Client: My target is a Bug family tripartite tricarboxylate transporter substrate binding protein from Pseudomonadota, possibly just one domain of it.

Target sequence: SSLAIGQAYPAKPITLIVPNPPGGVVDTSARLLAEPLARLLNGTVVVDNKGGGSGNVAYGLVARAPADGYTLLTSYSAY

Starting minibinder: QSSEENQKKLLSALLELQEDHLEKLKKSSEDDQEKYLNIIHVIIDVMLSLAFWLFKDDNGDLFEEIEEAKQSGDFERQLELFREALEQ

Co-folded model of the target and the binder:
Amino acid sequence: SSLAIGQAYPAKPITLIVPNPPGGVVDTSARLLAEPLARLLNGTVVVDNKGGGSGNVAYGLVARAPADGYTLLTSYSAY
Amino acid sequence: QSSEENQKKLLSALLELQEDHLEKLKKSSEDDQEKYLNIIHVIIDVMLSLAFWLFKDDNGDLFEEIEEAKQSGDFERQLELFREALEQ
Repeated sequence: SSLAIGQAYPAKPITLIVPNPPGGVVDTSARLLAEPLARLLNGTVVVDNKGGGSGNVAYGLVARAPADGYTLLTSYSAY
Repeated sequence: QSSEENQKKLLSALLELQEDHLEKLKKSSEDDQEKYLNIIHVIIDVMLSLAFWLFKDDNGDLFEEIEEAKQSGDFERQLELFREALEQ
């Protein structure tokens, strides 16, 4: 039991954005990562494939998402 | 802010998972090594994205060192660099 009442992270599903088609190496590896990550955090991690624009759709989505730990990107292009 | 705390908790979990997968890689058969390497690369890419947010103005040299360690396959060095950054 927790002595601190309130917000436990994660309190909702964490979305792992994959800028690649389902079934490819990055997607398969992200899905293999998602399960143990969810277990360590005692939460839920879901994979969301946002292909298109050579990855720019996914990058734009993540750049506009709140930086609150609920939207992750599996491909980092540079700073 | 709670956002920074969430991101640090995430980074700590990812570092633990990377260590677990490096251990699996060392014990793996030749047939499984590519699978574990691919997962490790995804872990590092996610961590780089988070670290950019957490340390954005002061860590250009660190990110370059991490990327070099990733590309050379020196995953133990990459892990050490992330842990040092997290402790700042």

What is the site like?

Consultant: It is largely hydrophobic. The binder's first helix lies against target Y9, L37, L40 and L41, while its second runs past target V25, S29 and L32 to the loop around Y76. Both reach target L33 and L72. All structures and outcomes here come from prediction, and none is confirmed by experiment. Each trial is compared with the parent sequence, meaning the best design so far.

Client: The first trial mutates the binder with E16→S and L17→I. In helix 1, E16 touches target L40, and L17 meets target P36, L37 and L40.

Consultant: Predicted binding is about the same, so neither is kept. I17 adds target L33, while S16 nearly loses L40, and the two effects may cancel.

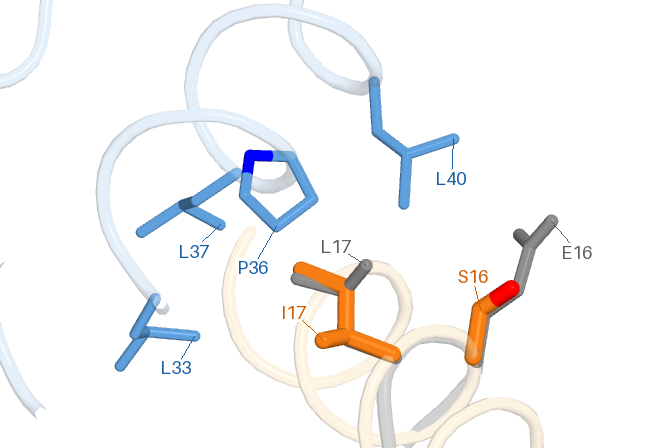
L17→I and E16→S beside target L33, P36, L37 and L40, with old side chains gray, new ones orange and target residues blue. In every panel, a dashed line is a polar contact in that particular model; only those that persist from model to model count as bonds in the text.

Client: What about L17→Q, I39→L, L50→F and W53→Y? In helix 2, I39 contacts target S29 and L32, L50 grazes target L72, and W53 rests on target A67.

Consultant: The calculation has no real preference, and the parent sequence stays. Q17 retains only target P36 and Y53 hardly reaches A67, but L39 keeps its partners and F50 settles on L72, perhaps compensating.

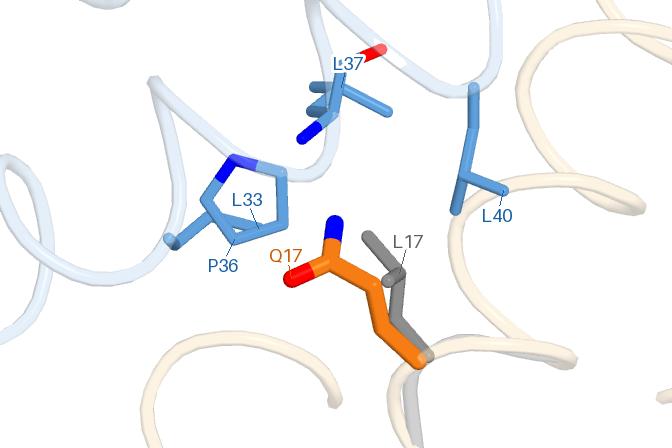
L17→Q near target L33, P36, L37 and L40.

Client: Next come L14→A, L17→M, K35→R and I39→H. Binder L14 lies on target L33 and L37, and K35 on target L32.

Consultant: This variant is predicted to bind worse. M17 adds target L33 and H39 trades L32 for L33, but A14 scarcely reaches L37 and R35 has no stable partner. Thinner hydrophobic packing is a plausible cause.

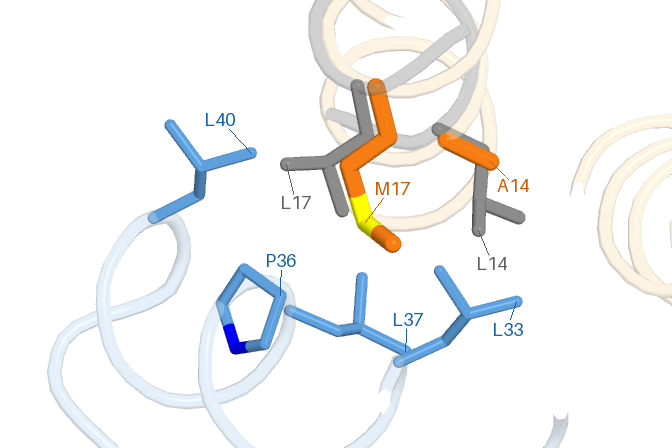
L17→M and L14→A with target L33, P36, L37 and L40.

Client: And Q7→N with N38→G? Binder Q7 skims target A67, D68 and G69, while N38 touches target V25.

Consultant: Affinity is expected to hold level, and neither carries forward. N7 hydrogen-bonds to the backbone of target A67 and G69, possibly offsetting the V25 contact that glycine gives up.

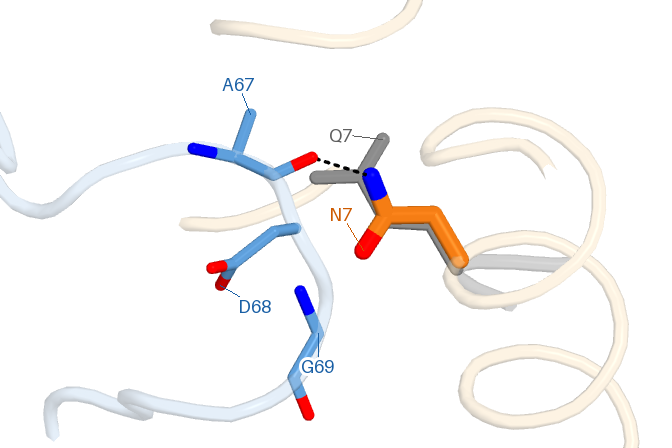
Q7→N beside target A67, D68 and G69.

Client: Suppose L17→I comes with S49→N. Binder S49, in helix 2, only brushes target L73 and Y76.

Consultant: The pair is predicted to bind better and becomes the parent sequence. I17 again adds target L33. N49 sits against target L73 and Y76 and hydrogen-bonds to the backbone of L73 and S75, while binder E67 gains a bond to Y76. The longer amide may help secure this loop, though neither mutation appears alone.

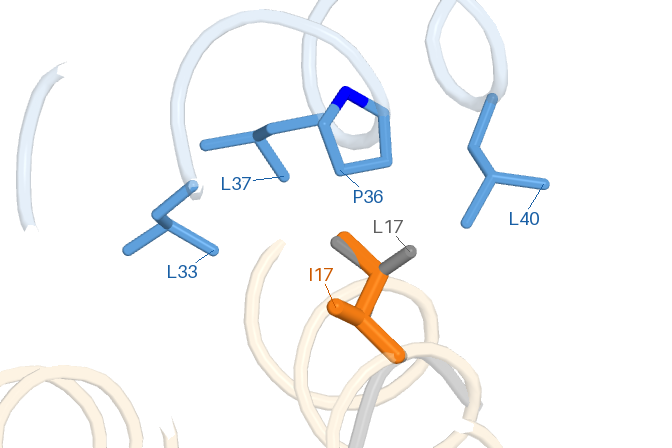
L17→I against target L33, P36, L37 and L40.

Client: How do L10→V and I43→T fare? Binder L10 nestles among target L37, G69 and L72, and I43 contacts target L33.

Consultant: They are computed to be roughly neutral and are not retained. V10 touches target Y9 and L72, and T43 still meets L33. Smaller, branched side chains seem able to preserve enough packing.

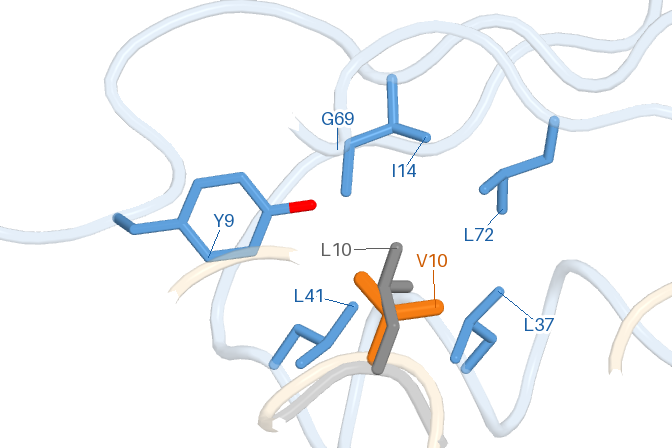
L10→V among target Y9, I14, L37, L41, G69 and L72.

Client: Now take Q1→S, S3→N, K8→R and D45→P. Binder Q1 grazes target Y9, S3 touches target D68, and K8 has no steady partner. D45 contacts target S75 and Y76, bonding to the latter's backbone.

Consultant: The calculation favors this set, and all four enter the parent sequence. S1 and R8 make little or no contact, but N3 bonds to the backbone of target A67. P45 rests on target S75 and S77, and binder N38 and H41 now engage Y76, although N49 loses its bond to L73. Proline may reshape helix 2 to suit the loop, but the credit cannot be divided.

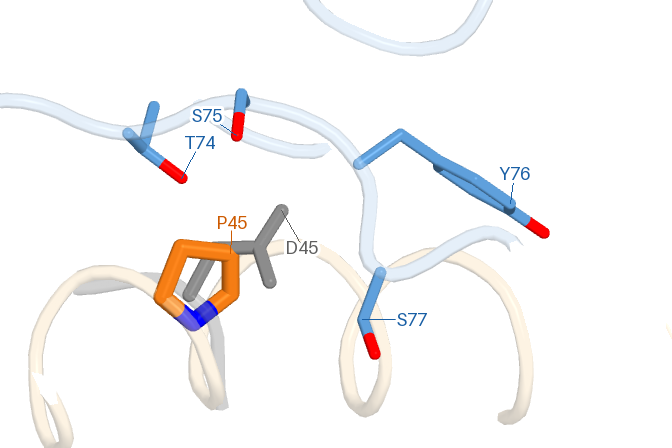
D45→P beside target T74, S75, Y76 and S77.

Client: What of N3→P and K70→H? Binder N3 has that bond to target A67, and K70, in helix 3, barely reaches target S77 and Y79.

Consultant: Little change in binding is predicted, so the parent sequence stands. P3 keeps only target D68, and H70 leans on S77. The lost bond appears dispensable, or else compensated.

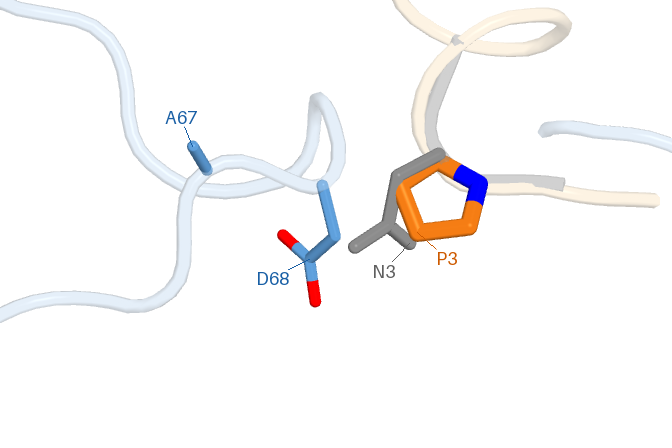
N3→P next to target A67 and D68.

Client: Consider N6→K, L10→F, E16→Q and K70→Y. Binder N6 touches target Y9 and bonds to the D68 backbone, while L10 now contacts target Y9, G69 and L72.

Consultant: These are expected to reduce affinity. K6 loses the hydrogen bond, Q16 keeps target L40, and Y70 meets S77 and Y79. F10 reaches target I14, L37, L41 and L72, yet binder V42 and V46 lose contacts. The ring may be nudging helix 2 away.

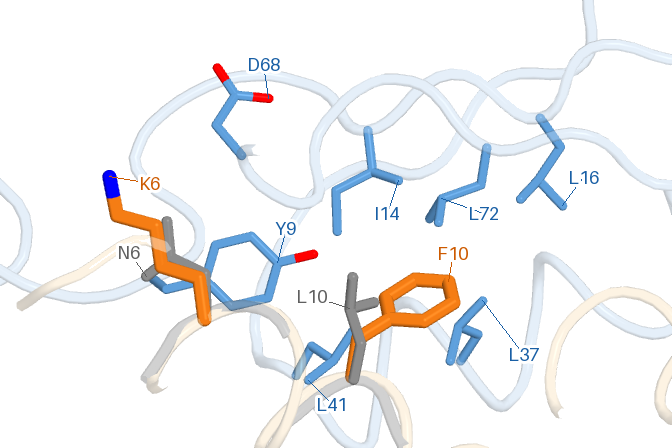
L10→F and N6→K with target Y9, I14, L16, L37, L41, D68 and L72.

Client: And S1→E with V42→Y? Binder S1 skims target Q7 and Y9. V42 sits on target V26 and S29, its backbone bonded to T74.

Consultant: By the model, this variant is less likely to bind. E1 bonds to the backbone of target Y9, and Y42 adds A30 and L33, but the T74 bond disappears and binder N38 lets go of Y76. Tyrosine may be too bulky here.

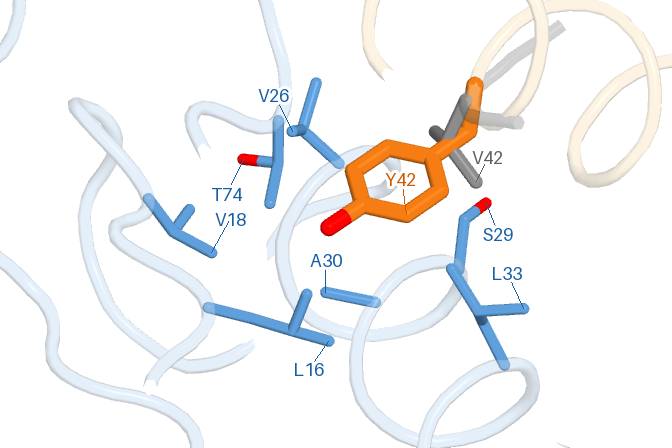
V42→Y among target L16, V18, V26, S29, A30, L33 and T74.

Client: Another trial has S1→P, E5→K, L14→I and E16→V. Binder E5 has no steady contact, L14 spans target L33 and L37, and E16 touches target L40.

Consultant: The combination is computed to be unfavorable. P1 and K5 stay clear of the target and V16 keeps L40, but I14 loses L33. As with alanine, inadequate reach at position 14 could contribute.

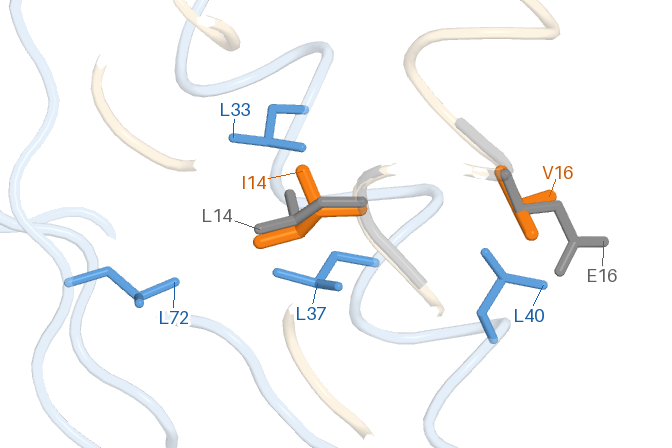
L14→I and E16→V near target L33, L37, L40 and L72.

Client: How about Q7→N, K9→I, H41→D and I43→T? Binder Q7 now bonds to the backbone of target A67. K9 contacts target Y9 and L41, bonding to the Y9 backbone. H41 lies on target Y76 and bonds to S77.

Consultant: Predicted affinity hardly moves, and none is adopted. I9 keeps only its packing on target Y9, and T43 holds L33. N7 adds a bond to target G69, and D41 switches to one with Y79. New polar contacts may replace the old.

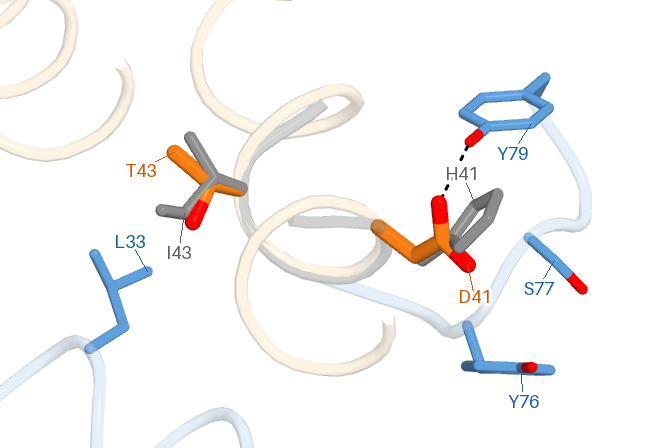
H41→D and I43→T with target L33, Y76, S77 and Y79.

Client: What happens with L10→E and K35→N? The old residues touch target Y9, G69 and L72, and target L32, respectively.

Consultant: This design is far less likely to bind, by the model, which cannot place it reliably. Burying a charge in the hydrophobic pocket around position 10 is the likelier problem, though N35 may contribute.

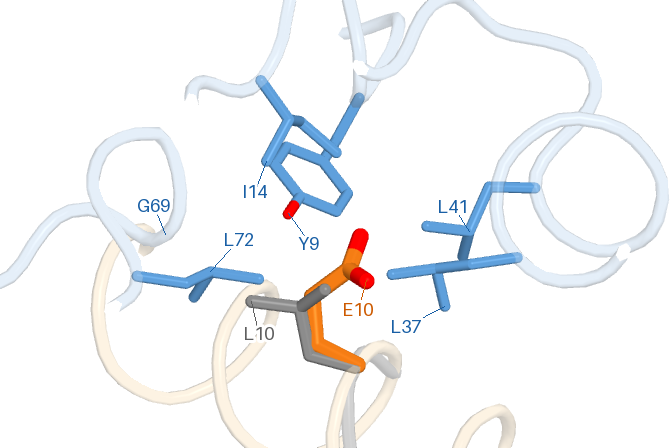
L10→E overlaid on the parent sequence's pose, among target Y9, I14, L37, L41, G69 and L72.

Client: Then N3→E and L14→F? Binder N3 contacts target A67 and D68, and L14 covers target L33 and L37.

Consultant: The calculation rates this about even, leaving the parent sequence in place. E3 keeps only target D68. F14 retains both leucines and adds L72, while binder I17 and V46 lose contacts, so packing seems merely redistributed.

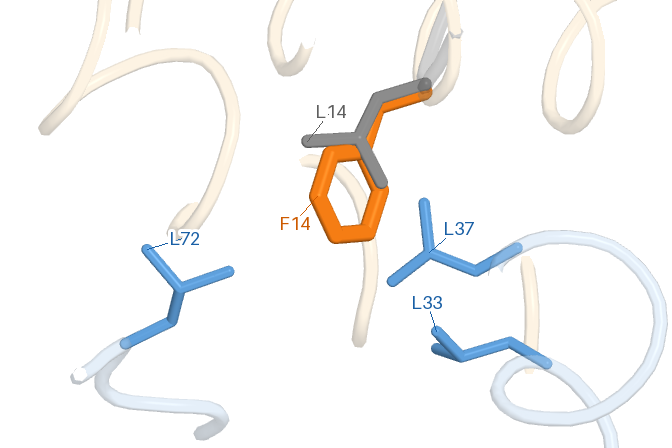
L14→F against target L33, L37 and L72.

Client: Take N6→F, L10→Y, A13→L and H41→L. Binder A13 sits against target L40 and L41, N6 and L10 against target Y9, and H41 against target Y76.

Consultant: They are strongly disfavored by the calculation, and no dependable binding arrangement emerges. Three larger side chains may overcrowd helix 1, while side-chain hydrogen bonding is removed at 6 and 41.

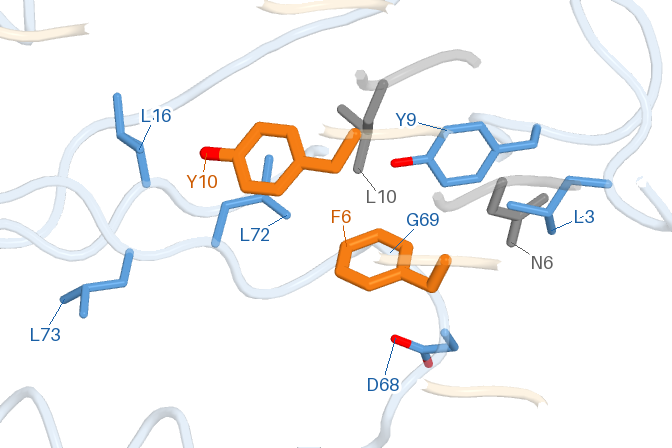
L10→Y and N6→F with target L3, Y9, L16, D68, G69, L72 and L73.

Client: What if L10→Y accompanies L14→Y, replacing the leucines that face target L72 and L33?

Consultant: That pair is predicted to bind much worse. The binder shifts, with Y10 meeting target Y9, L16, L37 and L72, and Y14 keeping only L33. Helix 2 loses contacts too. Two large rings bearing hydroxyls probably fit this nonpolar surface poorly.

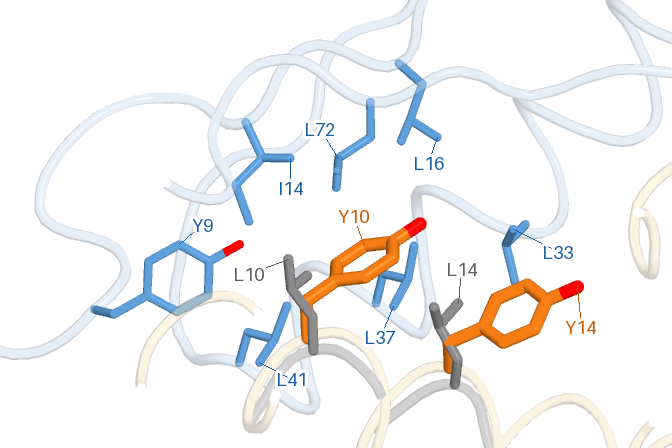
L10→Y and L14→Y among target Y9, I14, L16, L33, L37, L41 and L72.

Client: And S1→Q with N38→I? Binder S1 hardly touches the target, while N38 contacts target V25 and hydrogen-bonds to Y76.

Consultant: Reduced affinity is expected. Q1 remains peripheral, and I38 touches only target S29. Losing the Y76 bond may matter, which would fit glycine being tolerated before that bond formed.

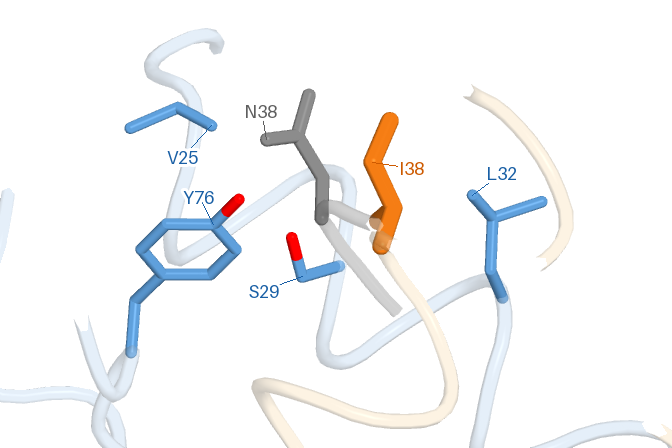
N38→I near target V25, S29, L32 and Y76.

Client: What about E5→L and V42→I? Binder E5 lacks a steady partner, and V42 has target V26, S29 and T74.

Consultant: Binding is predicted to stay much the same, and neither is kept. L5 makes no stable contact. I42 gains target A30 and L33 but loses the T74 bond, apparently an even exchange.

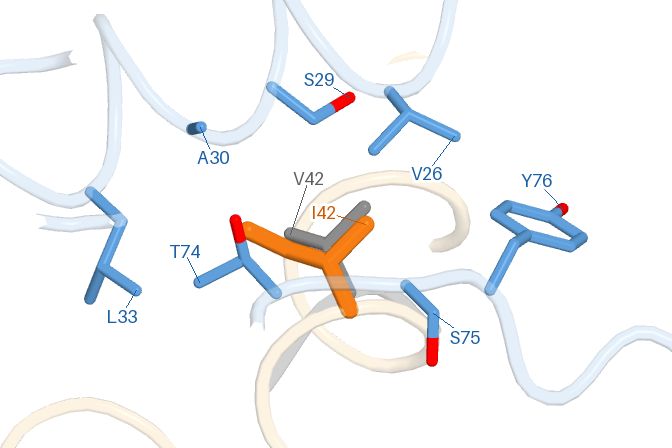
V42→I among target V26, S29, A30, L33, T74, S75 and Y76.

Client: Which design is best overall?

Consultant: The one carrying Q1→S, S3→N, K8→R, L17→I, D45→P and S49→N. It is predicted to bind better than the start, with a confidently modelled interface.

Final sequence: SSNEENQRKLLSALLEIQEDHLEKLKKSSEDDQEKYLNIIHVIIPVMLNLAFWLFKDDNGDLFEEIEEAKQSGDFERQLELFREALEQ

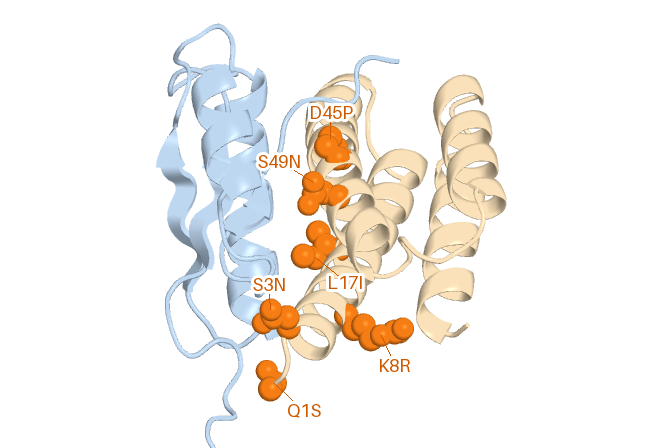
The final complex, with the target pale blue, the binder pale orange and side chains that differ from the start as orange spheres.

Client: So what does this target want from a binder?

Consultant: The predictions favor a closely fitted hydrophobic face on helix 1: leucine or valine at 10, leucine or phenylalanine at 14, and isoleucine at 17, covering target L33, L37, L40 and L72. Binder N3, N6, Q7 and K9 add hydrogen bonds to the target backbone, though several seem replaceable.

On helix 2, they favor aliphatic residues at 39, 42 and 46, with asparagine at 38 and a hydrogen-bonding residue at 41 facing the target's Y76 loop. Binder P45 and N49 each belong to a favored combination.

They disfavor designs with charge or aromatic bulk at 10, alanine, isoleucine or tyrosine at 14, isoleucine at 38, or tyrosine at 42. Because mutations always come in groups, these preferences remain inferences.